Engineer: The target is a bacterial NUDIX hydrolase: MIFSGPKVGVGVVVERQGRVLVGQRRGSHGQGHWALPGGHLEAGECPLACAQRELAEETGLQLDEPRLVAVSNDLYPEGLHYLTLFVTGTLGEGEPRCLEPQKCAGWHWFEWDQIPEPRFLSLDNLLHRPLLKPR

The starting binder is a nanobody, numbered sequentially along its chain: QVQLQESGGGLVQAGGSLRLSCAASGSSDGSVRTDWDRQAPGKQRELVATITLNGRTKYADSVKGRFTISRDNAKNTVYLQMNSLKPEDTAVYYCNAEFDENYGDYTEYWGQGTQVTVSS

Structure prediction before any mutation:
């Protein structure tokens, strides 16, 4: 197996009234797959700050009191390896906007057990195979 | 930013061999997929060969058994070994590759092309 070291990603778990925010990916591998807001951890960036940045960039929502709640080990069939850190917090006011329409087809709220398929690998791993379980 | 540079093209007699190289710069990891495509004058661009990060390969029927795609991850380079060349292999050969640049958001890049001319 050929891997060029693991990369680190961040998935943002935001909830309102027992529902989680997910959107369909657009214009990349995994197009049409449902995923959390999130992205690549930048060099020197704290994962908690990364979650806040990604959520704001993608949706305009503010995440307060961010905390790490889960980890997944994502081994993609093409040989990509991500460690994904899942961050939650207190959600600010407002509704999510689709601020990066070239990357996401829109944001929707679903019950945890009703998230549509197909799911992006990190979300599927969070649901079924987390290394650190959500509380 | 990834840049792809093809090399190794040229003029060769029918039955001869060439090795094309596609060198990538600007990425710390290899492509998730690299293709060699070709386009002859007045023809549609066609897929010649594919290699994935895992080393899985696929070939057009017209080149099976004659061409071999391979990769050297230490050099971030993908090769196309072309043996038993025929005049119908004459074309501009392009490398095309996808790289994971943001958490599974793949970005596609193309090289500028390298001419292969096979004389009878």
């Amino acid at each position: 197996m050929i891997f060029s070291g693991p990369k680190v990603g961040v998935g943002v778990v935001v909830e309102r009234q027992g529902r989680v925010l997910v959107g369909q990916r657009r214009g990349s591998h995994g197009q049409g797959h449902w995923a959390l807001p999130g992205g690549h951890l930048e060099a020197g960036e704290c994962p908690l700050a990364c979650a806040q940045r990604e959520l704001a960039e993608e949706t305009g929502l503010q995440l307060d009191e961010p905390r790490l709640v889960a980890v997944s080990n994502d081994l993609y069939p093409e040989g990509l390896h991500y460690l994904t850190l899942f961050v939650t917090g207190t959600l600010g006011e407002g509704e999510p906007r689709c601020l990066e329409p070239q990357k996401c087809a829109g944001w929707h709220w679903f019950e945890w057990d009703q998230i549509p398929e197909p799911r992006f690998l990190s979300l599927d791993n969070l649901l079924h195979r987390p290394l650190l379980k959500p509380r | 930013q990834v840049q792809l540079q093809e090399s190794g093209g040229g003029l060769v007699q029918a039955g001869g061999s060439l090795r094309l190289s596609c060198a990538a710069s600007g990425s710390s990891d290899g492509s998730v997929r690299t293709d060699w495509d070709r386009q002859a004058p007045g023809k549609q661009r066609e897929l010649v060969a594919t290699i994935t990060l895992n080393g899985r390969t696929k070939y057009a029927d017209s080149v099976k058994g004659r061409f071999t795609i391979s990769r050297d991850n230490a050099k971030n380079t993908v090769y196309l070994q072309m043996n038993s060349l025929k005049p119908e292999d004459t074309a501009v050969y392009y490398c095309n590759a996808e790289f994971d640049e943001n958490y599974g958001d793949y970005t596609e890049y193309w090289g500028q092309g390298t001419q292969v001319t096979v004389s009878s």

How does it sit?

Analyst: All structures and binding effects here are computed, not measured. In the binder's CDR3, Tyr103 lies against target Gly9, Gly39, Tyr82 and Phe120, while Asp100 and Asp105 form salt bridges with target Lys7 and Arg25, respectively. CDR1's Asp29 also pairs with Lys7, and CDR2 covers target Pro77 to Leu80. This is our first parent sequence, the best design so far, against which each round is judged.

Engineer: What does Y103L/D105Q/Y106N do?

Analyst: Predicted binding is weaker. The binder gives up two aromatic rings and the charge that pairs with target Arg25. The variant cannot be placed reliably, so these losses are only likely causes.

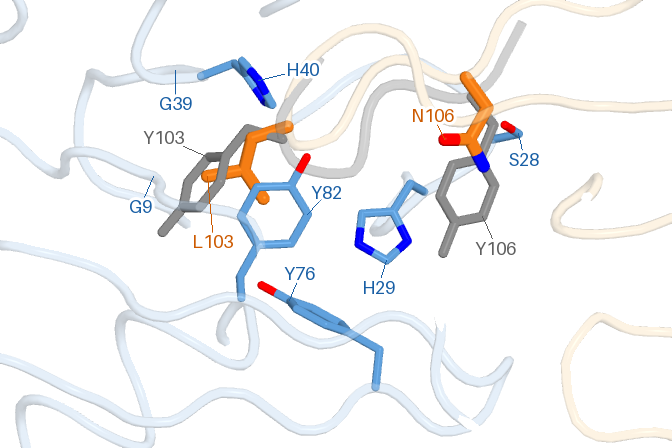
Y103L/Y106N near target Gly9, His29 and Tyr82, with old side chains gray, new ones orange and target residues blue. Only one of the repeated predictions is pictured each time, with dashes for its possible hydrogen bonds; the text goes by what most predictions agree on, which may be fewer bonds.

Engineer: And V32H/D105Y/Y106R?

Analyst: Predicted affinity falls sharply. Binder Val32 and Tyr106 both rest on target Leu80, which may suit histidine and arginine poorly, and tyrosine cannot keep the salt bridge to target Arg25. The new contacts are uncertain.

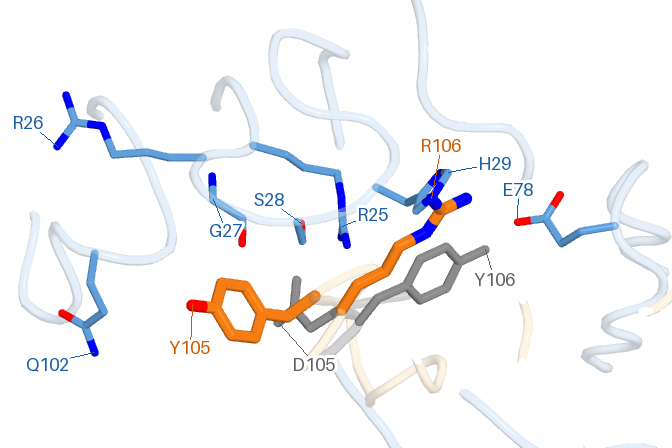
D105Y/Y106R overlaid on the parent's pose, near target Arg25, His29 and Glu78.

Engineer: What about R56M/D100I/G104N?

Analyst: It is strongly disfavored by the calculation, with no dependable placement. Binder Arg56 and Gly104 make little contact, so suspicion falls on Asp100: isoleucine can neither pair with target Lys7 nor offer a side-chain hydrogen bond to target Tyr82.

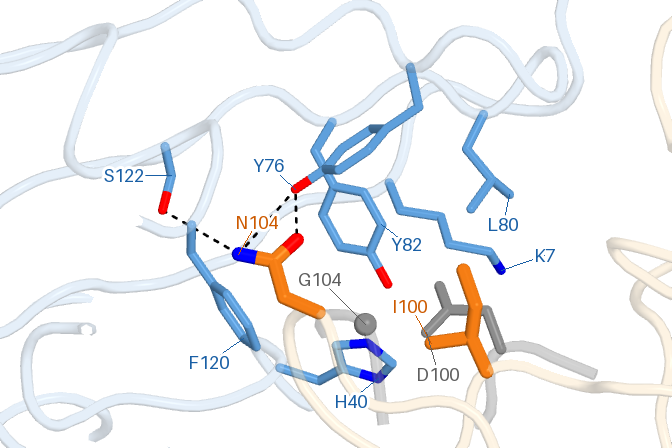
D100I/G104N near target Lys7, Leu80 and Tyr82.

Engineer: How does S28A/L53T/D100Y fare?

Analyst: It is far inferior by the score, and its position is unresolved. Binder Ser28 has no steady partner, but threonine offers target Leu80 less nonpolar surface, and tyrosine removes a charge facing target Lys7. Either could matter.

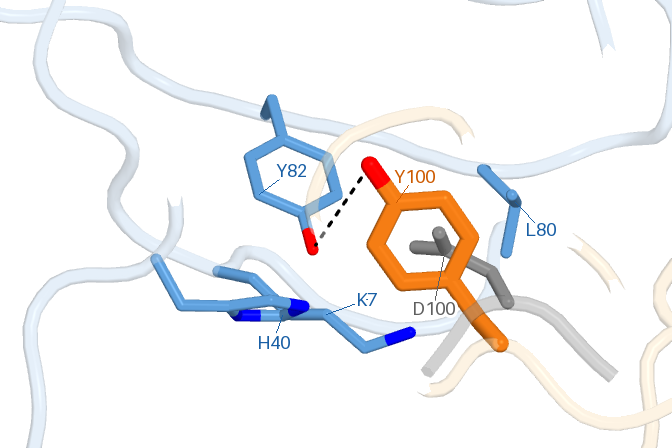
D100Y beside target Lys7, His40 and Tyr82.

Engineer: And S28N/V32Y/Y103N?

Analyst: This is predicted to be highly deleterious. No trustworthy geometry emerges, but asparagine is probably too small to replace binder Tyr103, which fills a pocket and hydrogen-bonds to target Thr84 and Ser122.

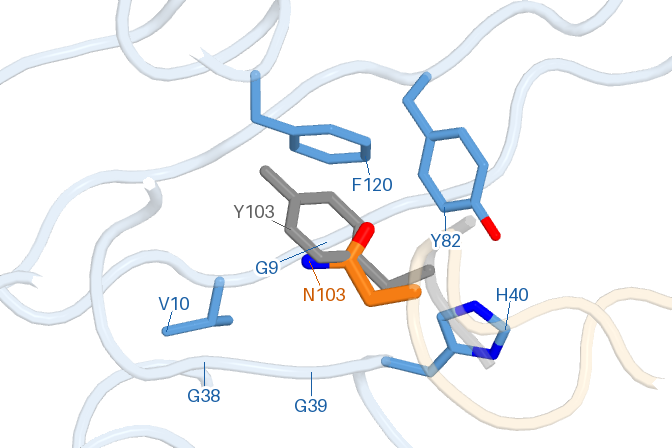
Y103N among target Gly9, Gly39, Tyr82 and Phe120.

Engineer: What happens with L53F/D100Q/Y106N?

Analyst: Predicted binding is much weaker. All three original residues touch target Leu80, and glutamine, though polar, lacks the charge for target Lys7. Without a settled arrangement, the cause remains open.

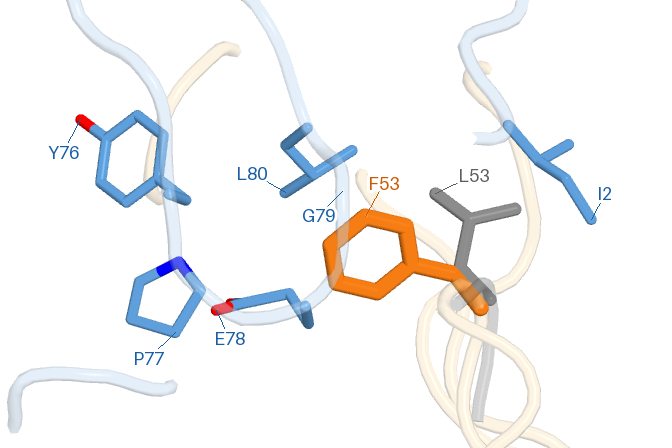
L53F overlaid on the parent's pose, near target Glu78, Gly79 and Leu80.

Engineer: And L53M/N54Q/D100T?

Analyst: Predicted affinity drops steeply, and the fit is unclear. Threonine again removes binder Asp100's salt bridge, while the longer glutamine may misplace the hydrogen bond from binder Asn54 to the backbone of target Pro77.

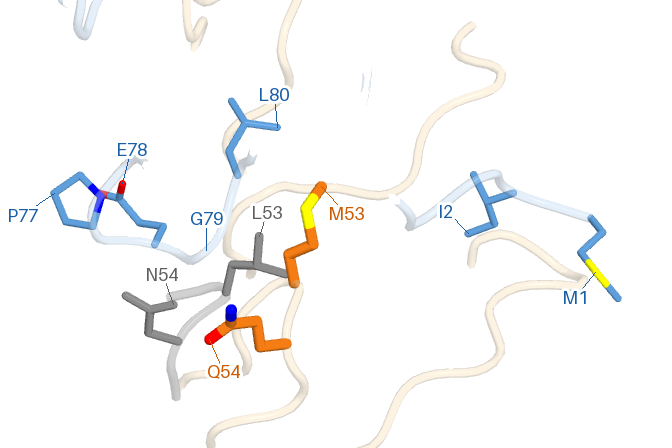
L53M/N54Q beside target Pro77, Glu78 and Leu80.

Engineer: What does the round with D29E/N54L/G104Y show?

Analyst: It is disfavored by the calculation. Glutamate keeps the charge facing target Lys7, but leucine lacks binder Asn54's amide, and tyrosine may crowd the space around binder Gly104. No reliable model confirms this.

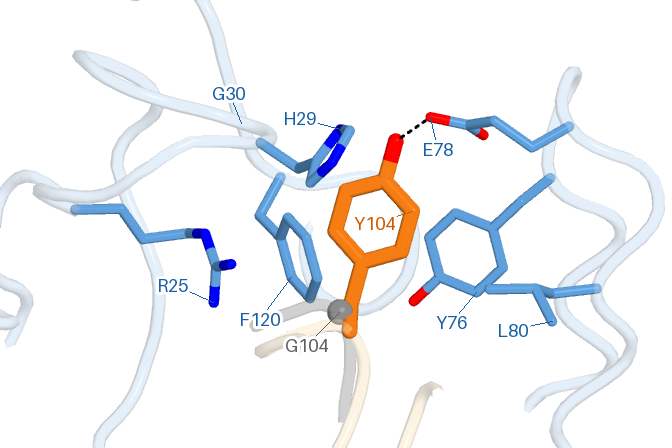
G104Y near target Arg25, His29 and Leu80.

Engineer: And V32G/N54W/G104D?

Analyst: The score rates it far inferior, with the new contacts undetermined. Glycine removes a side chain touching target Leu80, tryptophan replaces a small hydrogen-bonding group, and aspartate may restrict the CDR3 backbone. The starting design remains the parent sequence.

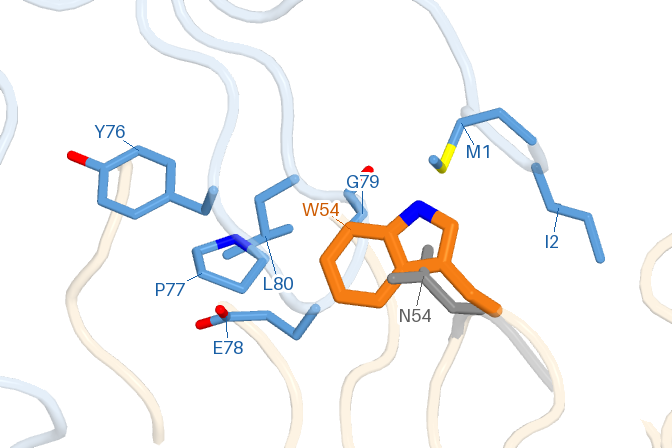
N54W overlaid on the parent's pose, near target Pro77, Glu78 and Gly79.

Engineer: What about D29S/E98L/Y106L?

Analyst: It is predicted to be beneficial and becomes the parent sequence. Binder Ser29 hydrogen-bonds to target Lys7 in place of the salt bridge, and binder Leu98 has no steady contact. Binder Leu106 loses tyrosine's contacts with target Glu78 and Leu80, stays against target His29 and adds a backbone hydrogen bond to target Ser28.

Meanwhile, CDR2's Thr52 meets Glu78, and its Leu53 and Asn54 bond backbone to backbone with that residue. Removing the tyrosine may let CDR2 settle closer, though no replacement is tested alone.

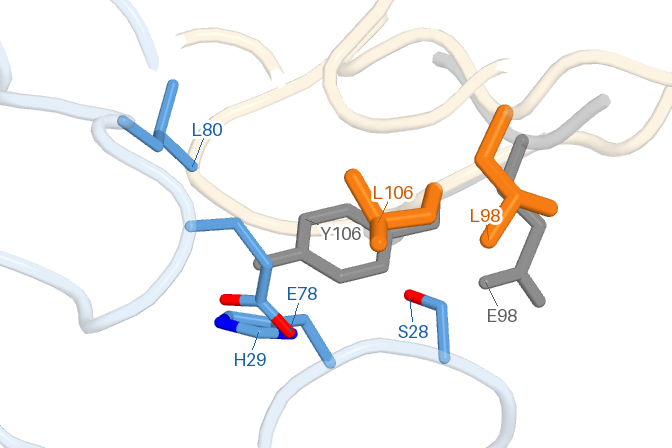
Y106L/E98L with target Ser28, His29, Glu78 and Leu80.

Engineer: How does T52E/N102G/L106E compare?

Analyst: Predicted binding is far weaker, with no clear docking. Binder Glu52 would put a negative charge beside target Glu78, and binder Glu106 replaces the nonpolar surface against target His29. Glycine might also loosen CDR3.

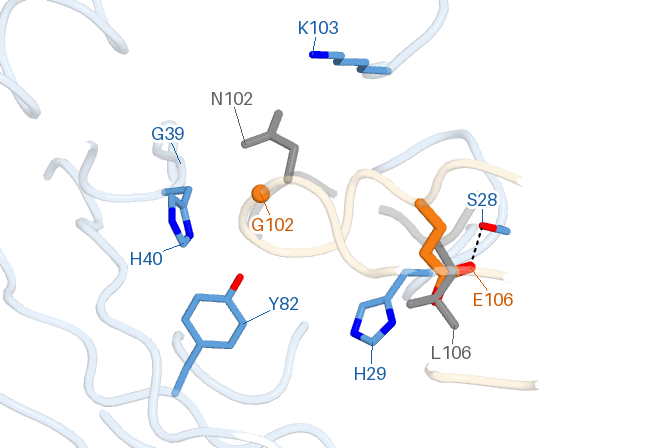
L106E/N102G near target His29, His40 and Lys103.

Engineer: And S29D/N54Y/G104E?

Analyst: The calculation strongly disfavors it and leaves its orientation in doubt. Binder Asp29 pairs with target Lys7 in the starting design, so likelier culprits are the lost amide facing target Pro77 and the bulk and charge replacing binder Gly104.

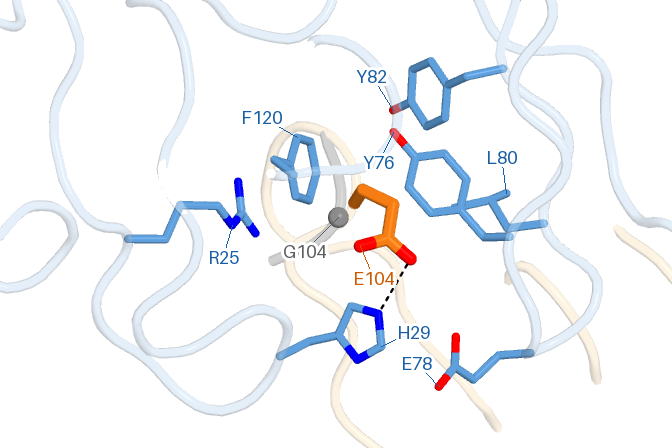
G104E near target Arg25, His29 and Glu78.

Engineer: What does V32A/N54D/R56L do?

Analyst: Predicted affinity falls a long way. Binder Ala32 only grazes target Glu78, Leu56 finds no steady partner, and Asp54 still touches target Gly79 but loses the hydrogen bonds to Pro77 and Glu78. Aspartate lacks asparagine's side-chain donor and may be repelled by Glu78. CDR3 also loses backbone bonds to target Lys7 and Tyr82, and a new salt bridge from binder Arg33 to Glu78 apparently cannot compensate.

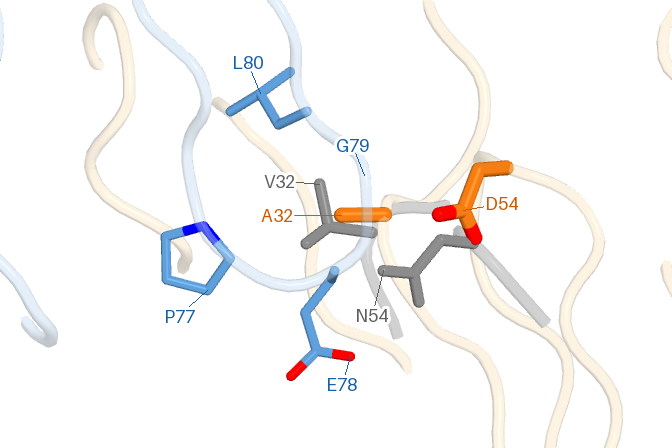
N54D/V32A beside target Pro77, Glu78 and Gly79.

Engineer: And V32I/R56N/N102A?

Analyst: It is inferior by the score. Binder position 32 shifts from target Glu78 to Leu80, while positions 56 and 102 make little contact before or after. Binder Arg33 again pairs with Glu78, but binder Asn54 loses its bond to target Pro77, which may explain the decline.

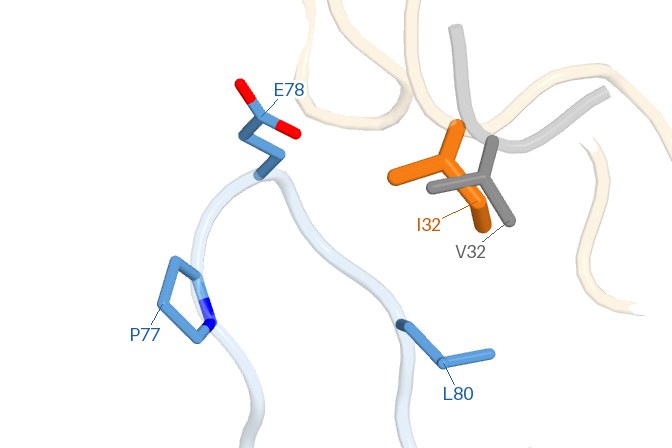
V32I near target Pro77, Glu78 and Leu80.

Engineer: How about S29F/G30L/L98E?

Analyst: Predicted affinity rises, making this the parent sequence. Binder Phe29 trades a hydrogen bond to target Lys7 for packing against Lys7 and Phe3. Where glycine merely brushes target Ile2, binder Leu30 lies against Ile2 and Ser4 and bonds to the backbone of Phe3. Covering this largely nonpolar N-terminal stretch plausibly helps, since the restored binder Glu98 has no steady contact.

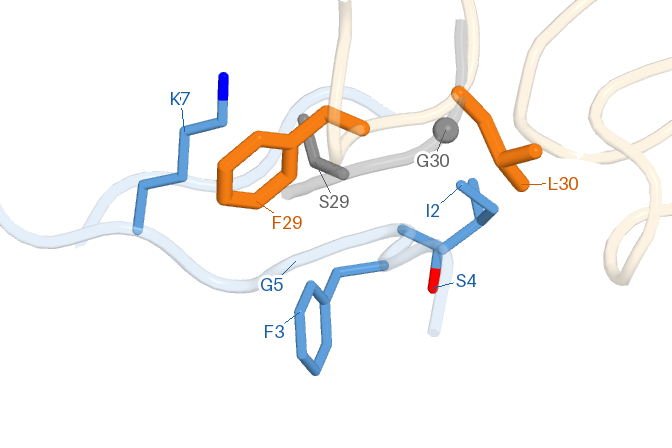
S29F/G30L beside target Ile2, Phe3, Ser4 and Lys7.

Engineer: And F29D/N102D/Y103W?

Analyst: It is favored by the calculation and carried forward. Binder Asp29 gives up target Phe3 but regains the Lys7 salt bridge. Binder Asp102 keeps a hydrogen bond to the backbone of target His40 and pairs with target Lys103, although the like-charged target Glu54 is close.

Binder Trp103 keeps tyrosine's packing and extends it to target Val10, Gly11, Gly38 and Thr84, suggesting that the larger ring fills this glycine-lined pocket better. Hydrogen bonds to target Ser122 and from binder Leu30 to Phe3 disappear. The three replacements' contributions cannot be separated.

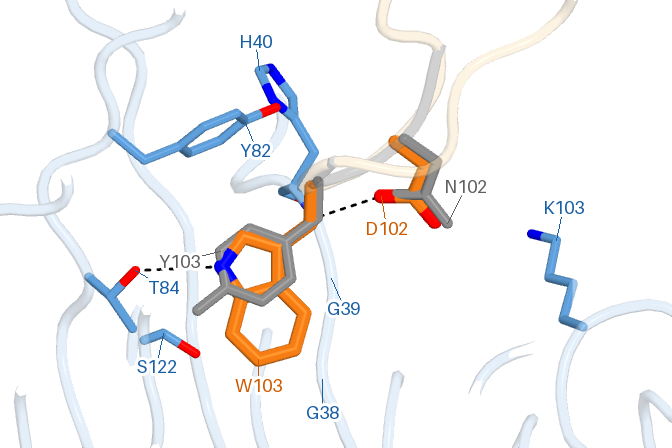
Y103W/N102D among target Gly38, His40, Thr84 and Lys103.

Engineer: Which design is best overall?

Analyst: That last one, with far stronger predicted binding than the start. Positions 29 and 98 have reverted, leaving G30L/N102D/Y103W/Y106L: QVQLQESGGGLVQAGGSLRLSCAASGSSDLSVRTDWDRQAPGKQRELVATITLNGRTKYADSVKGRFTISRDNAKNTVYLQMNSLKPEDTAVYYCNAEFDEDWGDLTEYWGQGTQVTVSS

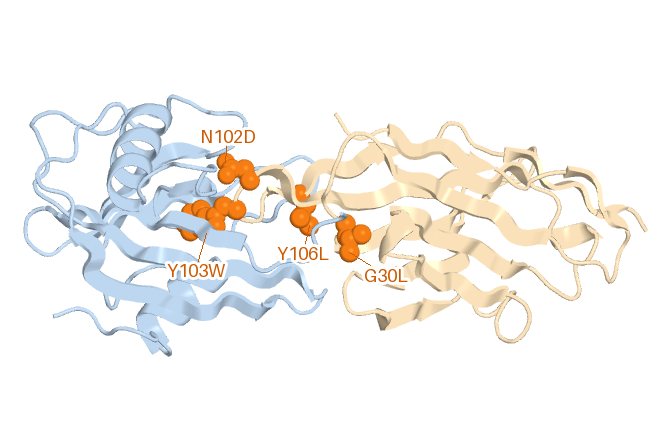
The final complex, target pale blue and binder pale orange, with side chains that differ from the start as orange spheres.

Engineer: So what does this target want from a binder?

Analyst: The predictions favor a large aromatic at binder position 103, surrounded by aspartates: 29 and 100 for target Lys7, 102 for target Lys103, and 105 for target Arg25. They favor leucine at 30 against target Ile2 and at 106 against target His29. Along target Pro77 to Leu80, they favor the binder's nonpolar Val32 and Leu53 and its hydrogen-bonding Asn54.

They argue against removing the charge at binder 100 or 105, shrinking 103, enlarging Gly104, or placing acids at 52 or 54 beside target Glu78. Every round combines replacements, so each preference remains an inference.